User: How can a small helical binder grip a surface that mixes exposed aromatic rings with charged side chains? The target is tRNA pseudouridine synthase B from Veillonellaceae.

Target sequence: MDGIINVLKPSGMTSFDVIAKLRKIYGQKKIGHGGTLDPMAAGVLPVFLGKATRIIEYASIDKKTYEAEFIMNIETDTEDMTGKVISTSNEKPSDEAWYSALNRFKGKIMQVPSQYSAIQINGERAYKTARKGQKVNIPAREVNIEKLEIRSIEYPYIRISVTCSAGTYIRALGRDLGKSVKCPLTMSFLLRTKMGPFDIENAVTLEEINENPYDCVQKELGDFVSHLPRIKLDESNGKGFLQGKRILQKMNDCEIIAVYGEEGTLLGIAEMKKGVLHPRKVLQEV

Starting binder: MSERARELMERLIKAVREDDWLKLIDDMWELKEVDYMAYLVIAAYLNKHGDDDPEAFAKFVNGLLQ

A model of the two together, with the target as the first chain:
Amino acid sequence: MDGIINVLKPSGMTSFDVIAKLRKIYGQKKIGHGGTLDPMAAGVLPVFLGKATRIIEYASIDKKTYEAEFIMNIETDTEDMTGKVISTSNEKPSDEAWYSALNRFKGKIMQVPSQYSAIQINGERAYKTARKGQKVNIPAREVNIEKLEIRSIEYPYIRISVTCSAGTYIRALGRDLGKSVKCPLTMSFLLRTKMGPFDIENAVTLEEINENPYDCVQKELGDFVSHLPRIKLDESNGKGFLQGKRILQKMNDCEIIAVYGEEGTLLGIAEMKKGVLHPRKVLQEV
Amino acid sequence: MSERARELMERLIKAVREDDWLKLIDDMWELKEVDYMAYLVIAAYLNKHGDDDPEAFAKFVNGLLQ
Repeated sequence: MDGIINVLKPSGMTSFDVIAKLRKIYGQKKIGHGGTLDPMAAGVLPVFLGKATRIIEYASIDKKTYEAEFIMNIETDTEDMTGKVISTSNEKPSDEAWYSALNRFKGKIMQVPSQYSAIQINGERAYKTARKGQKVNIPAREVNIEKLEIRSIEYPYIRISVTCSAGTYIRALGRDLGKSVKCPLTMSFLLRTKMGPFDIENAVTLEEINENPYDCVQKELGDFVSHLPRIKLDESNGKGFLQGKRILQKMNDCEIIAVYGEEGTLLGIAEMKKGVLHPRKVLQEV
Repeated sequence: MSERARELMERLIKAVREDDWLKLIDDMWELKEVDYMAYLVIAAYLNKHGDDDPEAFAKFVNGLLQ
């Protein structure tokens, strides 16, 4: 099976658990995902099957949208409700205090990732440090918060919507927001509602996939690289491209170009350099 | 780390070397119940790098065992 599935990951599963379950459903090893969701998180997880795994890094999936809920006055060692409570308080900031503080986190900001996220950044170091009972030292990183809106404030809960770049840590955003109003926040709920072109409205559950695995697969791979420059090869040059051959073409240089056959099927990804098309990813013959 | 967790992690290396991805899955799910932190670290590696390079995987897992 080749193609892409817009999977609705349930809370409690790792992204590996989703891949493992789909490997068993499809009876195939070549399955990958477009961007990890933490175990406590739910929502959109784009999954690439077979040939589609070769285009994951070229797909337009960098922008993400989340719905998050935080509980006031609780601190945990993981900065979410799966962790152990380390302190509590009874602060009650006004709604205006929350709205005012939120504006500080729009746009480009510096963020120190959570300790839980250290596994994704440097898993071996994080693991060894945790076994010694020590905290991982993680440097701050710049992230881009494009949209940031309060959905509701209903004590002790605050719900926000976040649209952000890759590498943004929502639990760290909540931690830092809480610090700015002197009312600790701990993430109690996280739902990814959008990742690039993948929307939760079109996501399918693992149960739906198991019942009808063929119908859940989006097979037109070209739709996910349509933001790239494109070239269409004739039958002879298309066959050569699929064999990994360099192809002479009268075209300007281009670092990344999507290569199509005469019938409009995506053949792969290439570089165009000095009149020569250089294959980088070939979708059928390797 | 428990002796059982160490045994499971060594079995993961063997499963990847043999390209036994069904056994890899079963051993990962058992490790999840025995040592959740080790499971998370190895799952993160597999999500990022896959299981197509047995010696890179073995090097990573052996690094955790030390």

Advisor: It has to cover the rings while giving the charges partners. Here, binder helix 2 lies along target Ala20, Arg23 and Lys24, and helix 3 runs from target Phe16 to Tyr127. All structures and binding effects here are computed, not measured. Each trial mutates the template, the best binder so far.

User: Is N47V with D52Q predicted to strengthen or weaken binding?

Advisor: Predicted to weaken it. Val47 reaches target Thr36 and makes a backbone hydrogen bond to His33, but loses asparagine's bond to the target's Phe16 backbone. Neutral Gln52 gives up a salt bridge to target Lys29. Either loss could matter.

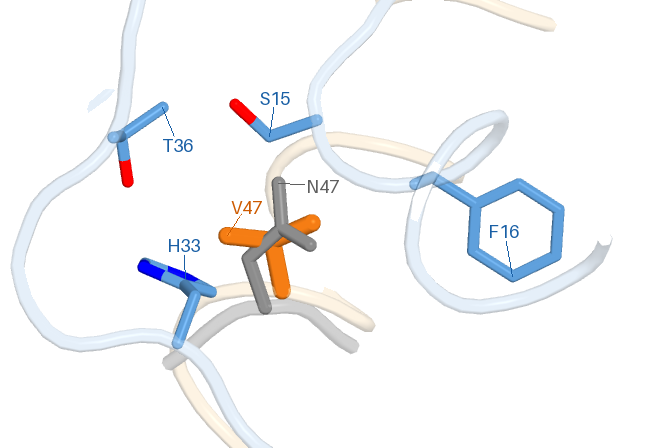
N47V beside target Ser15, Phe16, His33 and Thr36, with the old side chain gray, the new orange and the target blue. Throughout, dashed lines are the polar contacts of just the one model drawn; the text goes by what most predictions agree on, which may be fewer bonds.

User: Say what K32R, D52Q and F60I do to the interaction.

Advisor: They loosen it in the model. Arg32 keeps the salt bridge to target Asp17, but Ile60 only grazes target Glu124. Binder positions 51 and 52 also lose their links to target Arg23 and Lys29, which may explain the decline.

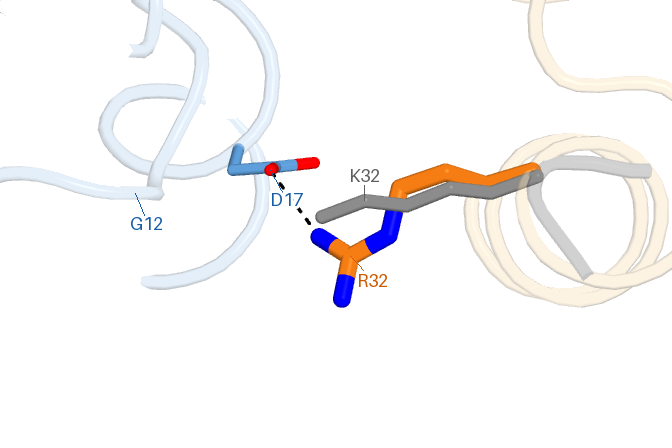
K32R with target Gly12 and Asp17.

User: Is A43D with N47G likely to gain or lose affinity?

Advisor: Likely to lose a great deal, with no reliable placement predicted. Both original residues touch target Phe16. Aspartate would put a charge against that ring, and glycine removes a contacting side chain.

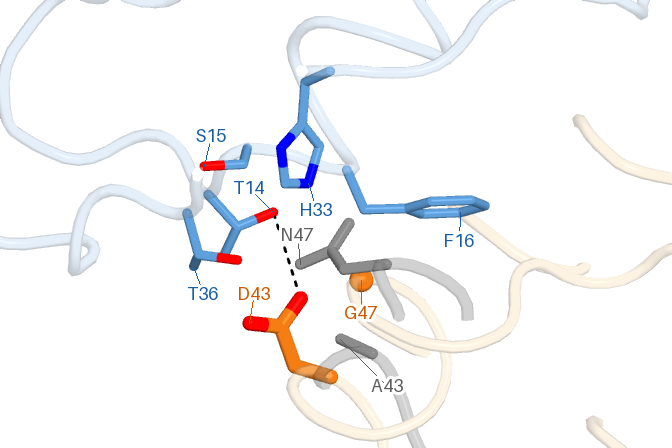
N47G and A43D with target Thr14, Ser15, Phe16, His33 and Thr36.

User: True or false: D19E with W29Q would outperform the template.

Advisor: False, it is predicted to do far worse, without a dependable pose. Glu19 retains the charge that pairs with target Lys29. The likelier cost is binder Trp29, whose broad ring covers target Ala20 and Lys24 while hydrogen-bonding to Asp17.

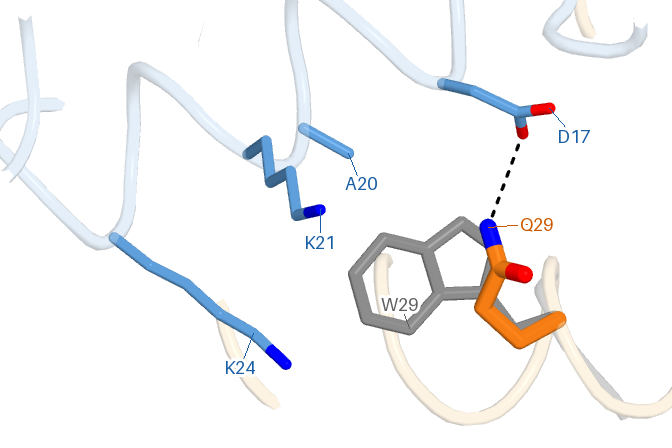
W29Q with target Asp17, Ala20, Lys21 and Lys24.

User: Do K32Y and D51Y strengthen or weaken binding?

Advisor: They are predicted to weaken it sharply, leaving the pose uncertain. Uncharged tyrosines cannot replace the salt bridges from Lys32 to target Asp17 and from Asp51 to target Arg23.

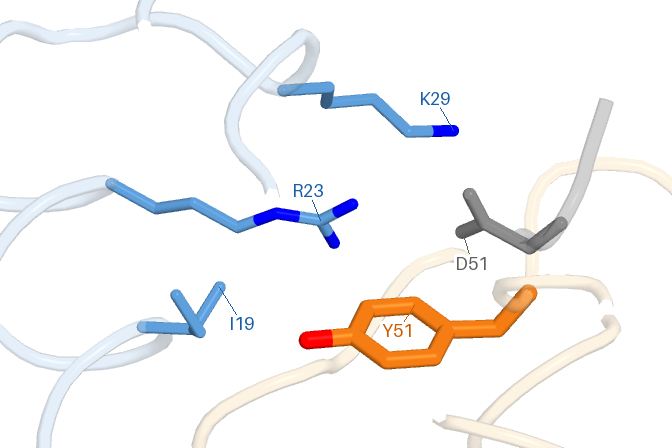
D51Y with target Ile19, Arg23 and Lys29.

User: What do D26R and A43P do to the interaction?

Advisor: They greatly loosen it in the model, which finds no convincing fit. Arginine replaces the acid paired with target Lys24, inviting repulsion, and proline may distort helix 3 at target Phe16.

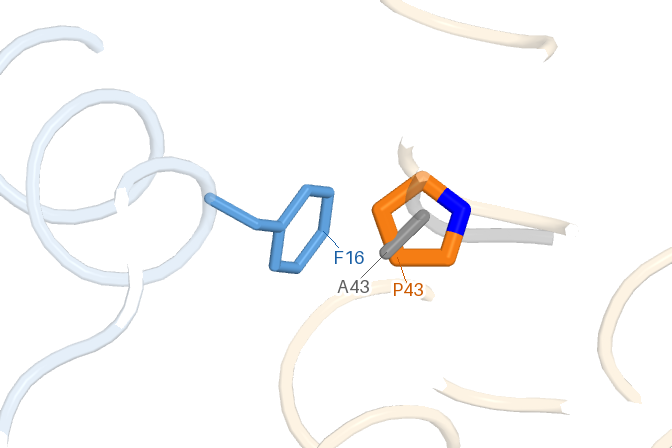
A43P with target Phe16.

User: Assess the likely affinity with I25K, D35R and D51H.

Advisor: Likely much lower, and the placement is unreliable. Lysine brings positive charge where Ile25 rests against target Ala20, Arg23 and Lys24, while His51 removes an acidic partner for that arginine. Asp35 only brushes target Tyr127, so its part is unclear.

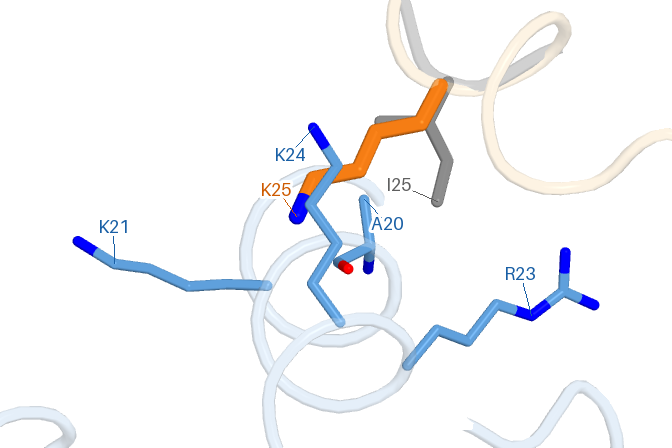
I25K, laid onto the earlier design's pose, with target Ala20, Lys21, Arg23 and Lys24.

User: True or false: M37R with N47D would beat the template.

Advisor: True, by prediction, and it becomes the template. Asp47 trades contacts with target Ser15 and Phe16 for a hydrogen bond to His33, a plausible partner for an acid. Arg37 touches target Tyr127 less than methionine does, and binder Ala38 and Val41 also shed contacts, so the gain is hard to explain.

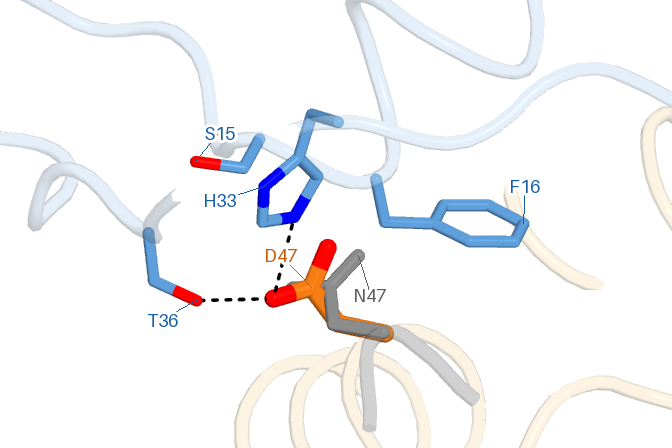
N47D with target Ser15, Phe16, His33 and Thr36.

User: Is E10K predicted to strengthen or weaken binding?

Advisor: Neither; predicted binding stays about the same, so the template stands. Neither side chain makes steady target contact from this spot on helix 1.

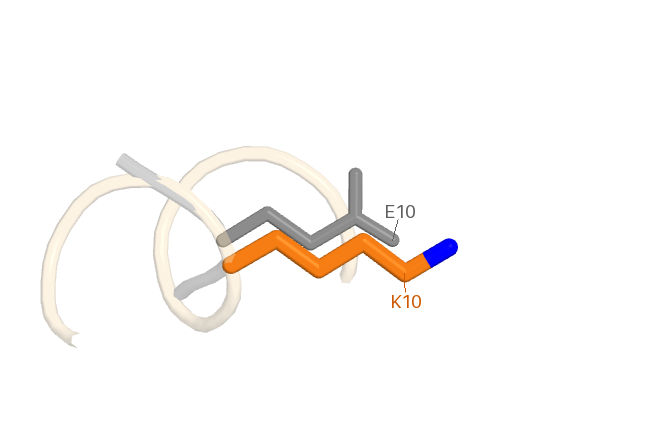
E10K, with no target residue close enough to draw.

User: Say what A38S and L46R do to the interaction.

Advisor: They loosen it severely in the model, and no trustworthy pose emerges. Ala38 only skims target Tyr127. Leu46 lies against target Phe16, where arginine would replace a greasy contact and add positive charge near Arg23.

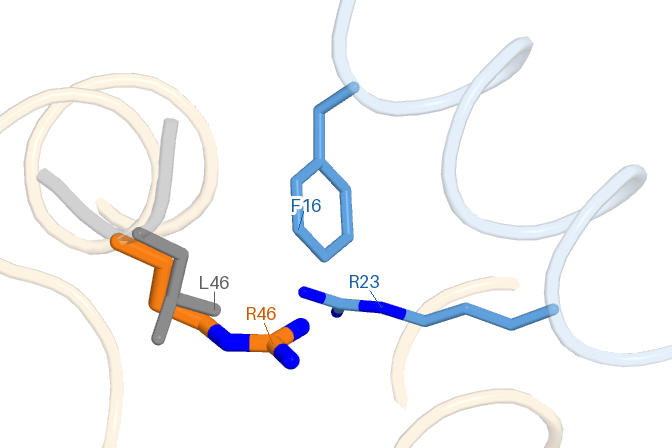
L46R with target Phe16 and Arg23.

User: Is L40Y likely to gain or lose affinity?

Advisor: Likely to gain, and it is carried forward. Leucine hardly reaches target Thr14 and Pro39. Tyrosine settles against both, adds target Ile119 and hydrogen-bonds to target Asp38. This lone mutation suggests room for a larger ring with a polar tip.

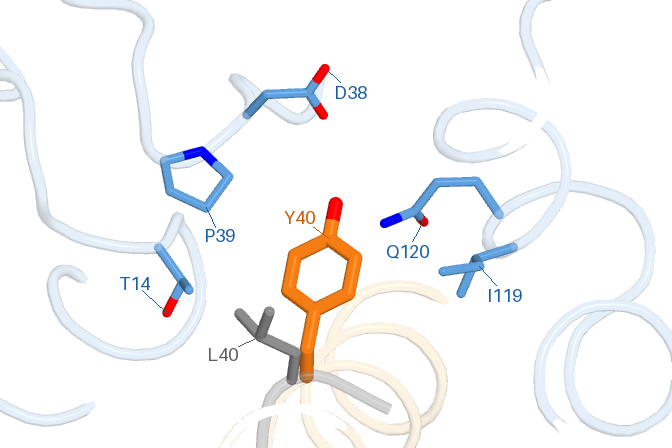
L40Y with target Thr14, Asp38, Pro39, Ile119 and Gln120.

User: True or false: R37E, A38L and N62K together would outperform the template.

Advisor: True in the prediction, and all three are kept. Glu37 forms a salt bridge with target Arg131, which arginine would tend to repel. Glu37 and Leu38 both turn glancing contacts with target Tyr127 into firmer ones, and Tyr40 gains a hydrogen bond to target Gln120. Position 62 has no steady contact either way. No mutation can be credited alone.

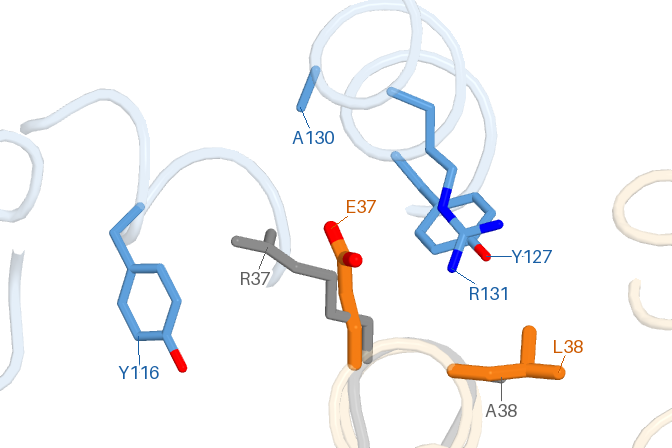
R37E and A38L with target Tyr116, Tyr127, Ala130 and Arg131.

User: Do K32F and D51K strengthen or weaken binding?

Advisor: They are predicted to weaken it greatly, with no settled pose. Phe32 cannot pair with target Asp17, and Lys51 reverses a charge that now bridges both target Arg23 and Lys29.

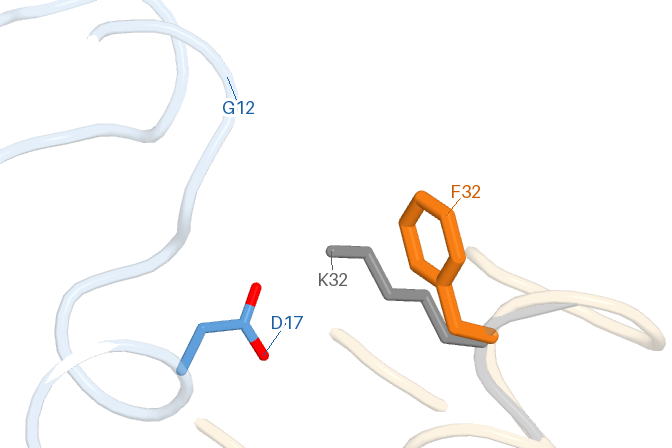
K32F, laid onto the earlier design's pose, with target Gly12 and Asp17.

User: What do A43L and D51E do to the interaction?

Advisor: They loosen it greatly in the model. Leu43 keeps target Phe16 and adds Thr14. Glu51 still bridges target Arg23, but loses the salt bridge and backbone bond to Lys29. Binder Ile25 and Tyr40 also lose contacts, so the larger side chains may shift the fit.

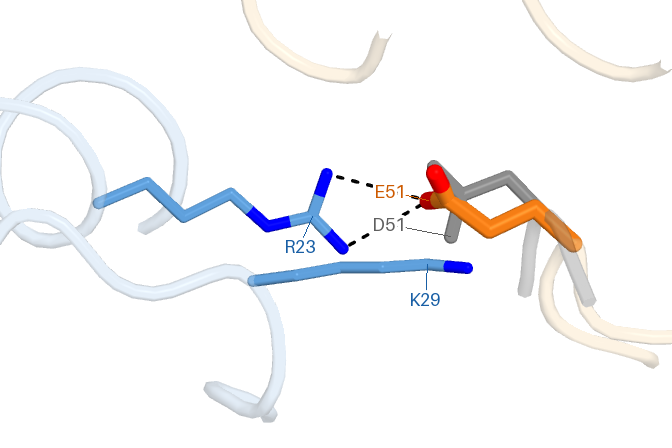
D51E with target Arg23 and Lys29.

User: Assess whether F60M is likely to gain or lose affinity.

Advisor: Likely neither, so Phe60 stays. Methionine makes less contact with target Glu124, and Asp51 loses its Arg23 bridge and backbone bond to target Lys29. Binder Lys48 gains a hydrogen bond to the target's Ile121 backbone, perhaps compensating.

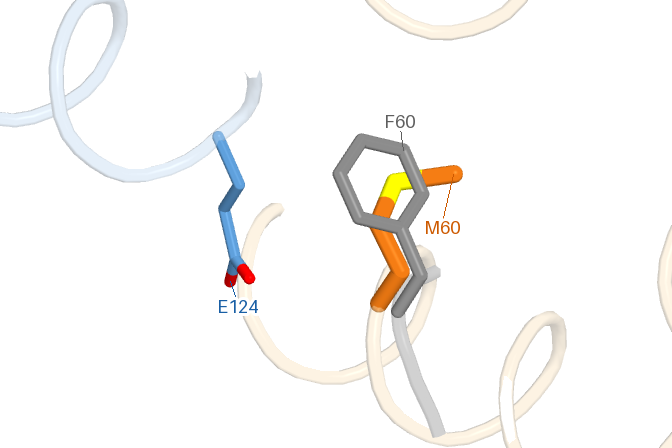
F60M with target Glu124.

User: True or false: E37D, V41F and D47S together would beat the template.

Advisor: False, a tie is predicted and the template stays. The shorter Asp37 loses target Arg131, Phe41 keeps target Ile119 and Tyr127, and Ser47 hydrogen-bonds to target His33 but no longer Thr36. Tyr40 loses contacts too, while Phe60 gains target Gly123. The contacts do not readily explain the tie.

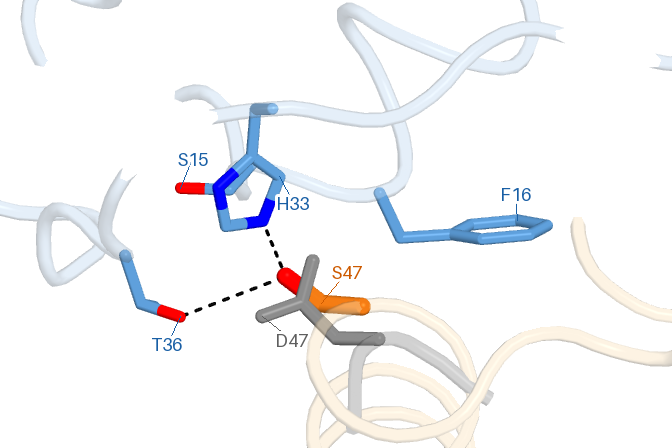
D47S with target Ser15, Phe16, His33 and Thr36.

User: Is I25P with Q66E predicted to strengthen or weaken binding?

Advisor: Predicted to weaken it. Pro25 retains target Ala20 but loses Arg23 and Lys24, and may bend helix 2. Binder Tyr39 also slips off target Phe16. Position 66 only brushes target Lys128 either way.

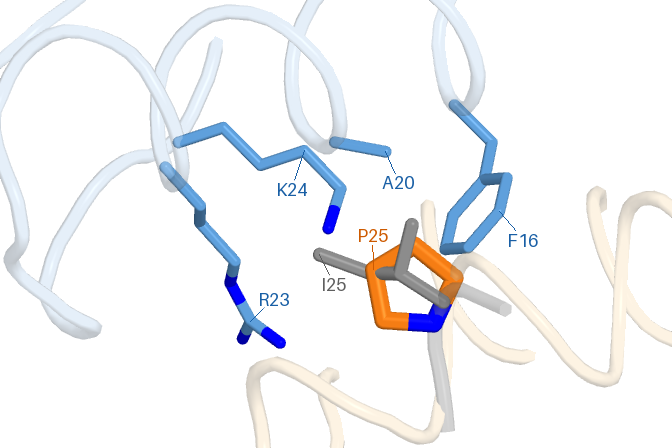
I25P with target Phe16, Ala20, Arg23 and Lys24.

User: Which design is best overall, and what does this target want?

Advisor: The design carrying M37E, A38L, L40Y, N47D and N62K is predicted to bind far better than the start, with a confidently modelled interface.

Final binder: MSERARELMERLIKAVREDDWLKLIDDMWELKEVDYELYYVIAAYLDKHGDDDPEAFAKFVKGLLQ

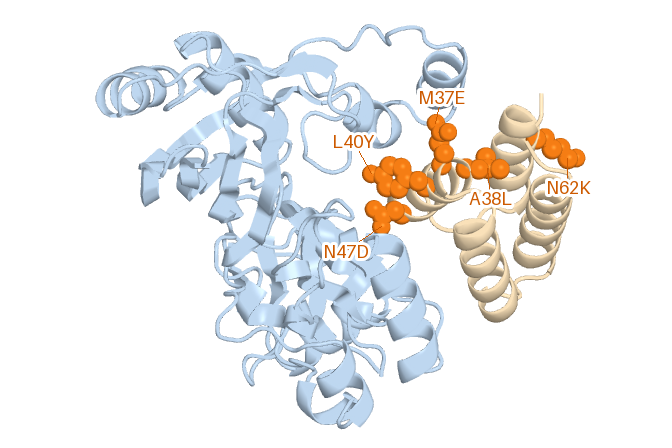
The whole final complex, with the target pale blue, the binder pale orange and side chains that differ from the start as orange spheres.

The predictions favor a largely nonpolar core. Binder Met28, Tyr39, a small Ala43 and Leu46 surround target Phe16, while Trp21, Ile25 and Trp29 cover the stretch from target Ala20 to Lys29. Tyrosine at binder position 40, beside target Pro39 and Ile119, is the one gain isolated by a single mutation. Leu38 and Val41 cover target Tyr127.

Around that core, they favor matched charges: binder Asp19, Asp51 and Asp52 for target Lys29, with Asp51 also reaching Arg23; Asp26 for target Lys24; Glu37 for target Arg131; and a base at 32 for target Asp17. Position 47 appears to suit a small polar side chain that bonds to target His33.

They disfavor proline in the contacting helices, charge or added bulk at 43, arginine at 46, lysine at 25 and replacing Trp29 or Asp51, though each warning rests on mutations made in combination.